Mutating a minibinder against an SMI1/KNR4 family protein

A small alanine in one of the target's helices is the hub of this site, with binder side chains gathered around it and around the backbone beside it. The target is an SMI1/KNR4 family protein from Eubacteriales, possibly a single domain of it, and the binder is a helical miniprotein of 77 residues. All structures and effects on binding are computed estimates, untested by experiment.

Target: MNKEVLEQAQNLIMRVSMLDTKNIGRVATLDEIKSLQKDLDNRVPAWYIELISTIPLINLEFGFQEFEPEEGFDGISYLTWAEPDTIKEECIDAVPGCAVFDKGYICIASCSHSSGDPFFISIDEGYNPPVYRMDHNYGEDTEDILMMGKYKIAESLSNLFKNAFIE

Starting binder: PPASREELAALQEAAMEEALRVVEASQKLVAASGSNSPYGGMTKEEQDQLFEIDMRLAELFDAIEDGDVEKLRELLQ

In silico complex, binder last:
């Protein structure tokens, strides 16, 4: 696993542990990981399996600065880290994920608020990849989604964890 | 010795199975200690066991990701 991803994920969990929290994560189980890789044809990278099996991120909710703050609007959006069943559903059964799965995109989280937009990484962008939100209402065409419905929300996975807001 | 593409894939699959069994062992050790923190409730012996488990996990996952045939053969002996 990338050293900075590990450090910032551990730091995030430490910050969560300092709060009186019902917002706690869990690790993926052995059975969940086996079922996930079977359904996704072993497309989930080993470093990501390491991350979700050793760091209790699953079902953790945190905020990130998606938009510039304005009067009356803080610009903070919230995500929930995807459990294996959510990853499978978003990559296989749901738009936009099923339309971009063959292009190397794996769901890692979903929006906690009303939109329900899923969040993705590309397995082709290294061990500390950018994080993208994809518009679940944009359409079903792979090229249209990737060109017009994909939004980078963090330059890297470690940056997402580092800048996370915990309440 | 060099490995075929098929041999490498088989080693990576076996190493992933071993890695996931080691993860389960780590989770059971933490649960048996009754601790929710890195330091609370664990004996020195339990802490040393967890450290060795974490080192083995790091080696297994790194070897899988790197496709390191010699390391995979070593770890699976």
């Amino acid at each position: 696993m990338n050293k900075e991803v590990l450090e910032q994920a551990q730091n995030l969990i430490m910050r969560v542990s300092m709060l009186d929290t019902k917002n706690i994560g869990r690790v993926a189980t052995l059975d969940e990981i086996k079922s996930l890789q079977k359904d996704l044809d072993n497309r989930v990278p080993a470093w990501y399996i390491e991350l979700i099996s050793t760091i209790p991120l699953i079902n953790l909710e945190f905020g990130f600065q998606e938009f510039e703050p304005e009067e009356g609007f803080d610009g903070i959006s919230y995500l929930t880290w995807a459990e294996p069943d959510t990853i499978k559903e978003e990559c296989i059964d749901a738009v936009p994920g099923c339309a971009v799965f063959d292009k190397g995109y794996i769901c890692i989280a979903s929006c906690s608020h009303s939109s329900g937009d899923p969040f993705f990484i590309s397995i082709d962008e290294g061990y500390n990849p950018p994080v993208y939100r994809m518009d679940h209402n944009y359409g079903e065409d792979t090229e249209d989604i990737l060109m017009m419905g994909k939004y980078k929300i963090a330059e890297s996975l470690s940056n997402l964890f580092k800048n996370a807001f915990i309440e | 010795p060099p490995a075929s593409r098929e041999e490498l894939a088989a080693l990576q699959e076996a190493a992933m199975e071993e890695a996931l069994r080691v993860v389960e062992a780590s989770q059971k050790l933490v649960a048996a200690s009754g601790s929710n923190s890195p330091y609370g409730g664990m004996t020195k012996e339990e802490q040393d066991q967890l450290f060795e488990i974490d080192m083995r996990l790091a080696e297994l996952f790194d070897a899988i990701e790197d496709g390191d045939v010699e390391k995979l053969r070593e770890l699976l002996q």

That alanine is target Ala46. From the binder's second helix, Phe61 and Ile64 rest against it, while Glu65 hydrogen-bonds to the target backbone at Ala46 and Trp47. From the first helix, Met16 also reaches Ala46, Leu20 meets target Leu30 and Ile33, and Glu17 forms a salt bridge with target Lys34. Each mutant is compared with the baseline, the best design so far.

Mutant A31S+A32S. Predicted outcome: no change in affinity. Neither first-helix position holds a steady contact with the target, as alanine or as serine, so the added hydroxyls presumably have nothing to engage. The starting design remains the baseline.

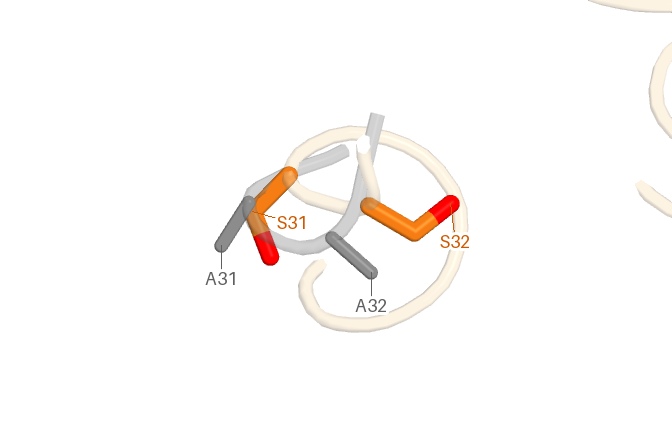
A31S+A32S, with old side chains gray and new ones orange; target residues, blue in these close-ups, are too distant to appear here. Throughout, dashed lines are the polar contacts of just the one model drawn; the text counts only contacts that most of the models share.

In terms of predicted binding, Q27F+D62F is a step backward. Binder Gln27 only grazes target Val27 and Ser53. Binder Asp62 hydrogen-bonds to the backbone of target Met1, though it also lies near the like charge of target Glu50. Phenylalanine removes polar groups and adds bulk at both sites, but the mutant has no reliable pose to show which matters.

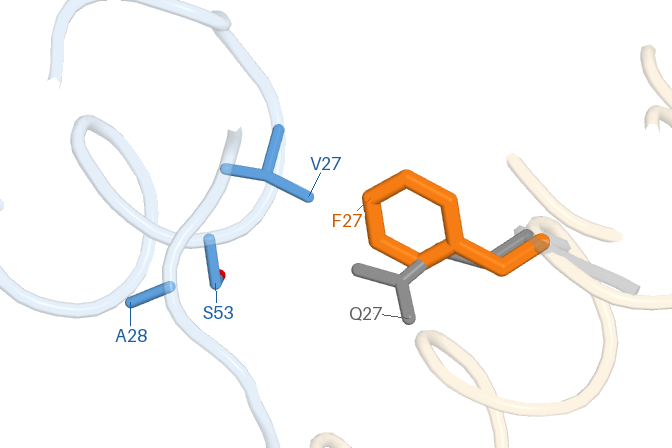
Q27F laid onto the baseline pose, beside target Val27, Ala28 and Ser53.

V23L seems to leave modeled complex formation unaffected. Leucine in the first helix lies against target Ser53 just as valine does. Elsewhere, binder Glu24 gains contact with target Leu30, while binder Phe61, Ile64 and Glu65 lose theirs with Ala46. The changes may cancel out, and Val23 stays.

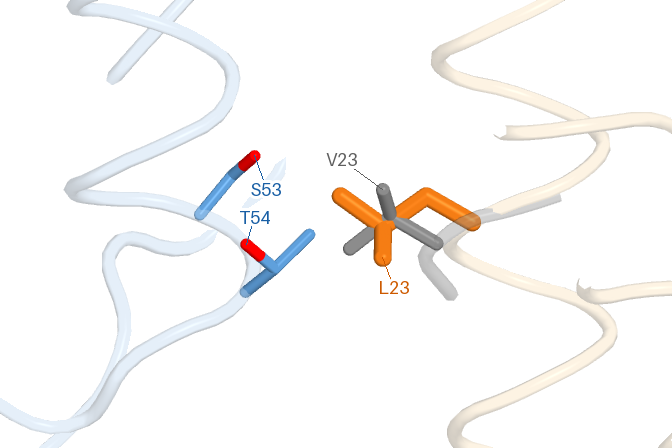
V23L with target Ser53 and Thr54.

L57K+F61Y lowers predicted affinity. In the baseline's second helix, Leu57 brushes target Thr54 and Phe61 covers target Ala46, Ile49 and Glu50. A new charge or hydroxyl could be costly near this partly nonpolar patch, but the mutant's placement is uncertain and the two effects cannot be separated.

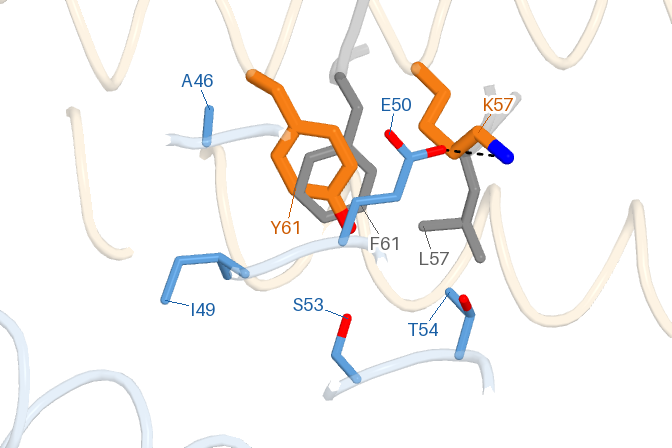
L57K+F61Y with target Ala46, Ile49, Glu50, Ser53 and Thr54.

E24H is expected to underperform the baseline. Binder Glu24, in the first helix, makes only glancing contact with target Leu30, and the histidine mutant finds no dependable pose. So light a contact does not explain the loss.

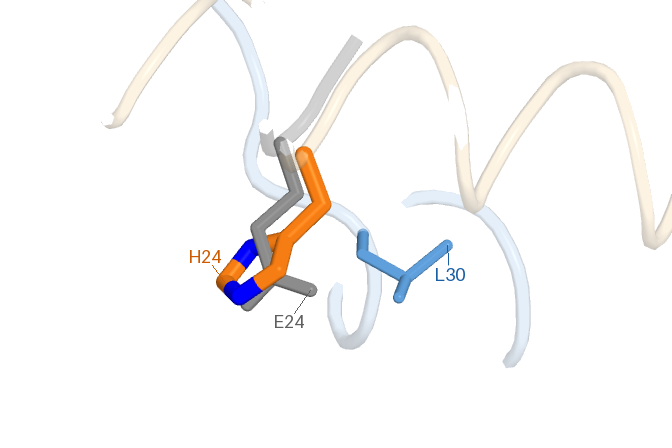
E24H beside target Leu30.

With Q27D, the interface is predicted to bind worse, and the binder cannot be placed with confidence. Aspartate is shorter than glutamine and lacks its hydrogen-bond donor, which may suit it poorly to the surface around target Val27 and Ser53. Gln27 stays.

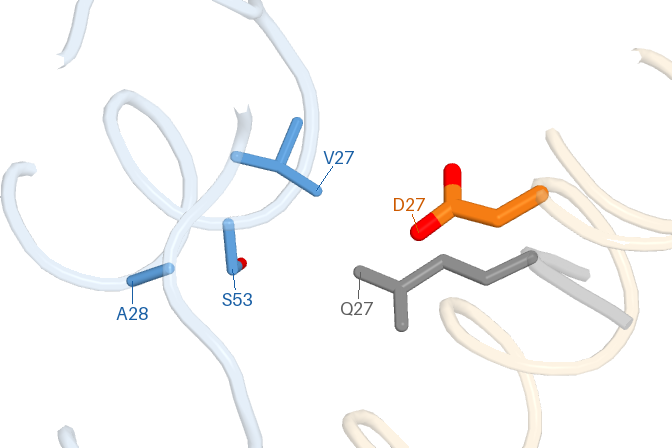
Q27D with target Val27, Ala28 and Ser53.

Mutant E65D. Predicted outcome: a large gain of affinity. Aspartate keeps the hydrogen bonds to the target backbone at Ala46 and Trp47, and trades contact with target Tyr127 for contact with Ala46. One methylene shorter, it plausibly holds the same bonds with less flexibility and lets the binder settle differently. In the first helix, Leu20 gains target Lys34, Glu24 settles against target Leu30, and Gln27 hydrogen-bonds to the backbone of target Ala28, although Met16 loses target Ile49. E65D becomes the baseline.

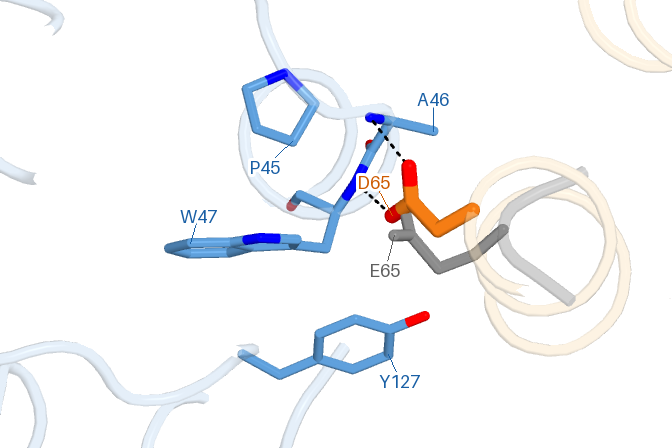
E65D with target Pro45, Ala46, Trp47 and Tyr127.

For modeled binding, E24R+F61K is a long step backward, with no trustworthy pose. The mutations reverse the charge next to target Leu30 and replace the ring over target Ala46, Ile49 and Glu50 with a flexible cation. Lysine might in principle pair with Glu50, but any such benefit seems outweighed. Either mutation could be responsible.

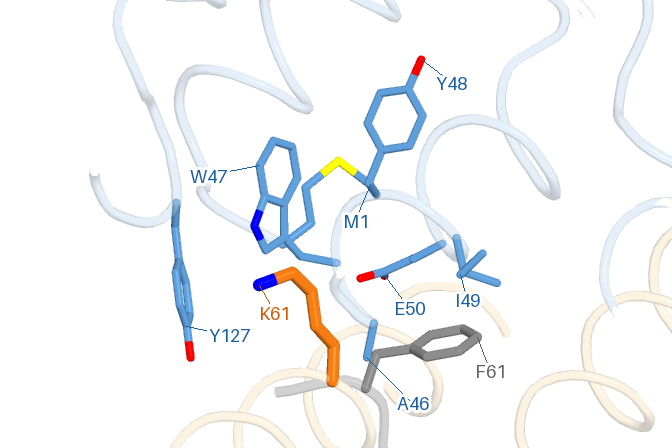
F61K laid onto the baseline pose, with target Ala46, Ile49, Glu50 and their neighbors.

V23Q+D65M appears to strongly disfavor complex formation in the model. Methionine cannot reproduce the carboxylate's hydrogen bonds to the target backbone at Ala46 and Trp47, and glutamine puts a longer, polar group where valine meets target Ser53. The missing bonds are a likely cause, though neither mutation is isolated and the pose is unresolved.

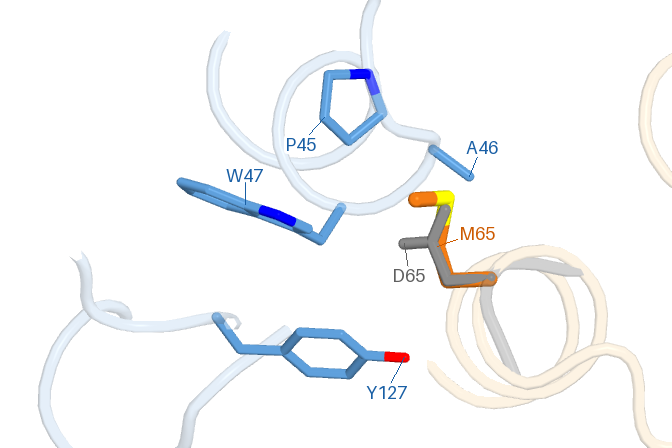
D65M laid onto the baseline pose, with target Pro45, Ala46, Trp47 and Tyr127.

S26H+N36R raises predicted affinity. Binder Ser26, in the first helix, has no lasting contact, whereas the larger histidine reaches target Thr54. In the binder's loop, Asn36 skims target Pro56, and arginine finds no steady partner. The contacts point toward His26, but the credit belongs to the pair, and both join the baseline.

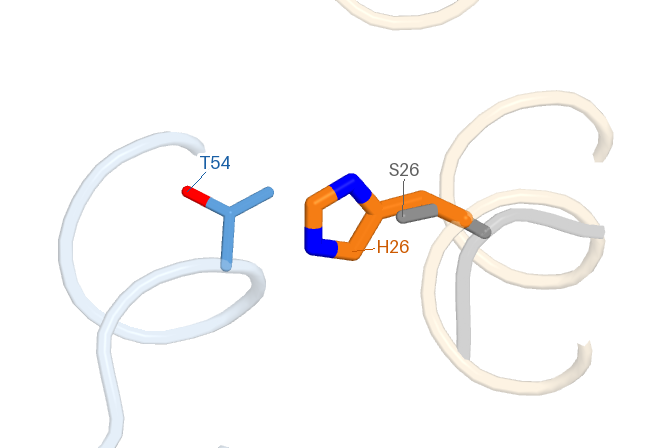
S26H beside target Thr54.

F61L is computed to bind on a par with the baseline. Leucine still covers target Ala46 and Glu50, though it no longer reaches Ile49. This suggests that a nonpolar side chain is enough here and the aromatic ring is dispensable. With nothing gained, Phe61 stays.

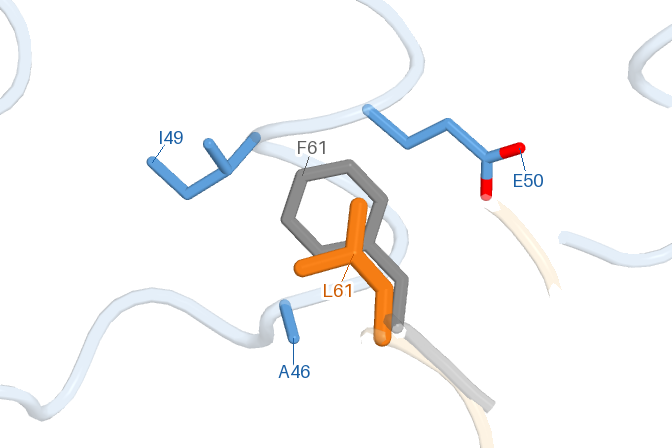
F61L with target Ala46, Ile49 and Glu50.

With F61H, the interface is predicted to bind worse. Histidine also keeps target Ala46 and Glu50 and loses Ile49, and it adds a hydrogen bond to Glu50. Nearby contacts shuffle: binder Leu57 gains Glu50, for example, while binder Met16 leaves Ala46 and Leu20 leaves target Leu30. Since leucine gives up Ile49 without penalty, the likelier cost is the polar ring or the rearrangement that comes with it. An extra hydrogen bond need not be a net gain.

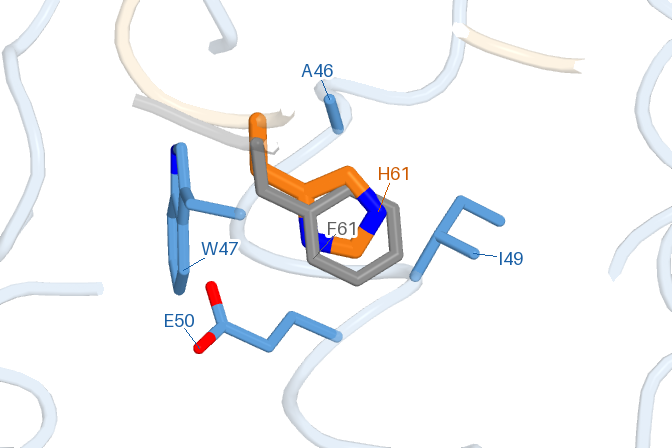
F61H with target Ala46, Trp47, Ile49 and Glu50.

Mutant L20A+E24Y. Predicted outcome: a large loss of affinity. Binder Leu20 nestles among target Leu30, Ile33 and Lys34, whereas alanine only just reaches Leu30. Tyrosine at binder position 24 lies against Leu30 as glutamate does. The emptied hydrophobic patch is the natural suspect, although tyrosine may contribute.

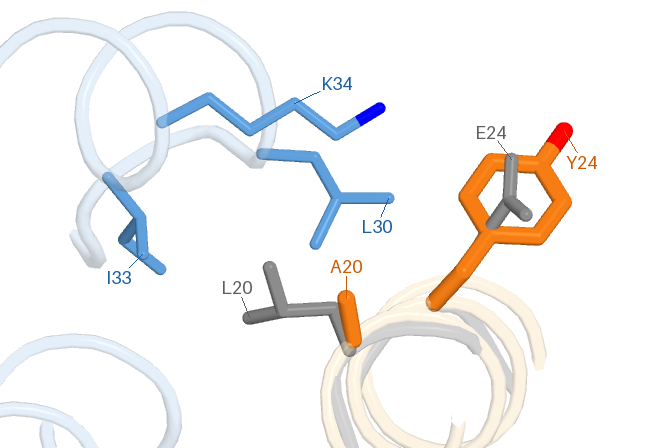
L20A+E24Y with target Leu30, Ile33 and Lys34.

In predicted binding, S37I+D66K improves on the baseline. Ser37 in the binder's loop has no steady partner, but isoleucine fits against target Ile13, Met14, Ser17 and Ile24, a mostly nonpolar patch suited to a branched hydrocarbon. Binder Arg36 now meets Ile24 too. In the second helix, Lys66 lies along target Tyr127 in place of aspartate's hydrogen bond to it. Binder Asp62 loses both its bond to target Met1 and its unfavorable proximity to target Glu50. Any of these changes may help, and both mutations are carried forward.

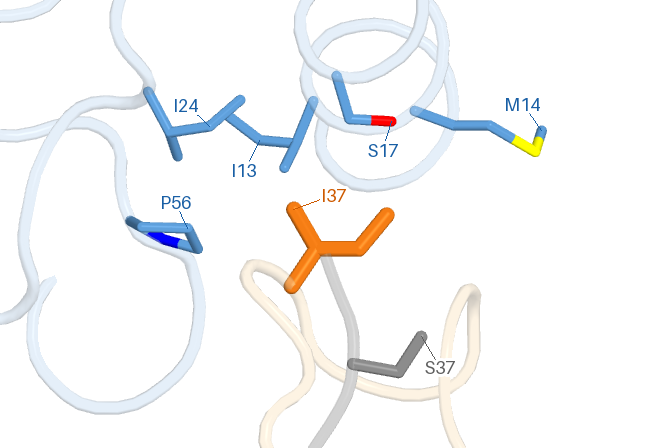
S37I, with the old binder laid onto the new pose, near target Ile13, Met14, Ser17, Ile24 and Pro56.

I37T+I64V seems to disfavor the modeled complex. Threonine, smaller and more polar, loses steady hold of the target patch that Ile37 covers, and binder Arg36 and Pro38 let go of target Ile24 and Pro56. Valine at binder position 64 still touches target Ala46. The loop is therefore the more probable source of the loss, and the baseline stands.

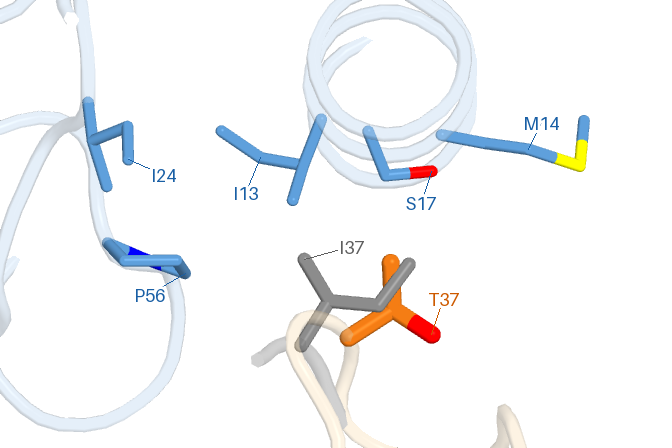
I37T with target Ile13, Met14, Ser17, Ile24 and Pro56.

The best design overall is S26H+N36R+S37I+E65D+D66K. It has a confidently modeled interface and is predicted to bind far better than the start.

Final binder: PPASREELAALQEAAMEEALRVVEAHQKLVAASGSRIPYGGMTKEEQDQLFEIDMRLAELFDAIDKGDVEKLRELLQ

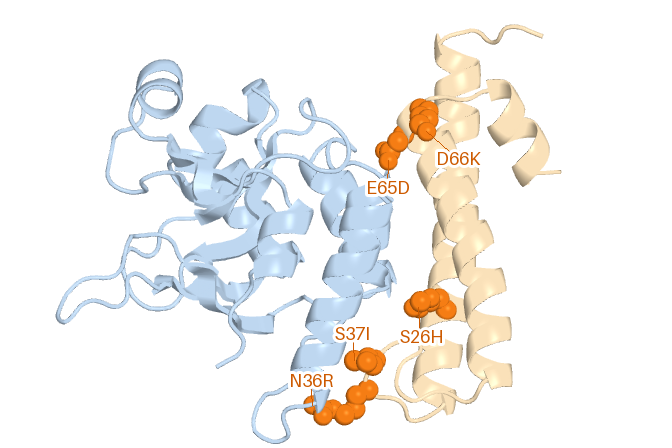
The final complex, with the target pale blue, the binder pale orange and side chains that differ from the start as orange spheres.

The predictions favor a short carboxylate at binder position 65, hydrogen-bonded to the target backbone at Ala46 and Trp47, with phenylalanine or leucine at position 61 covering Ala46. They also favor substantial nonpolar side chains at binder position 20, against target Leu30, Ile33 and Lys34, and at position 37, against target Ile13, Met14 and Ile24, although that evidence comes from paired mutations. Binder Gln27 and His26 supply hydrogen bonds to the target backbone at Ala28, Ser53 and Thr54. His26, Arg36 and Lys66 are likewise supported only as members of pairs. Valine or leucine serves at binder position 23, and Glu24 is best kept.

The predictions argue against histidine at binder positions 24 and 61 and aspartate at 27. Less directly, they argue against shrinking Leu20 or Ile37, putting a charge at position 61, or removing the carboxylate at 65.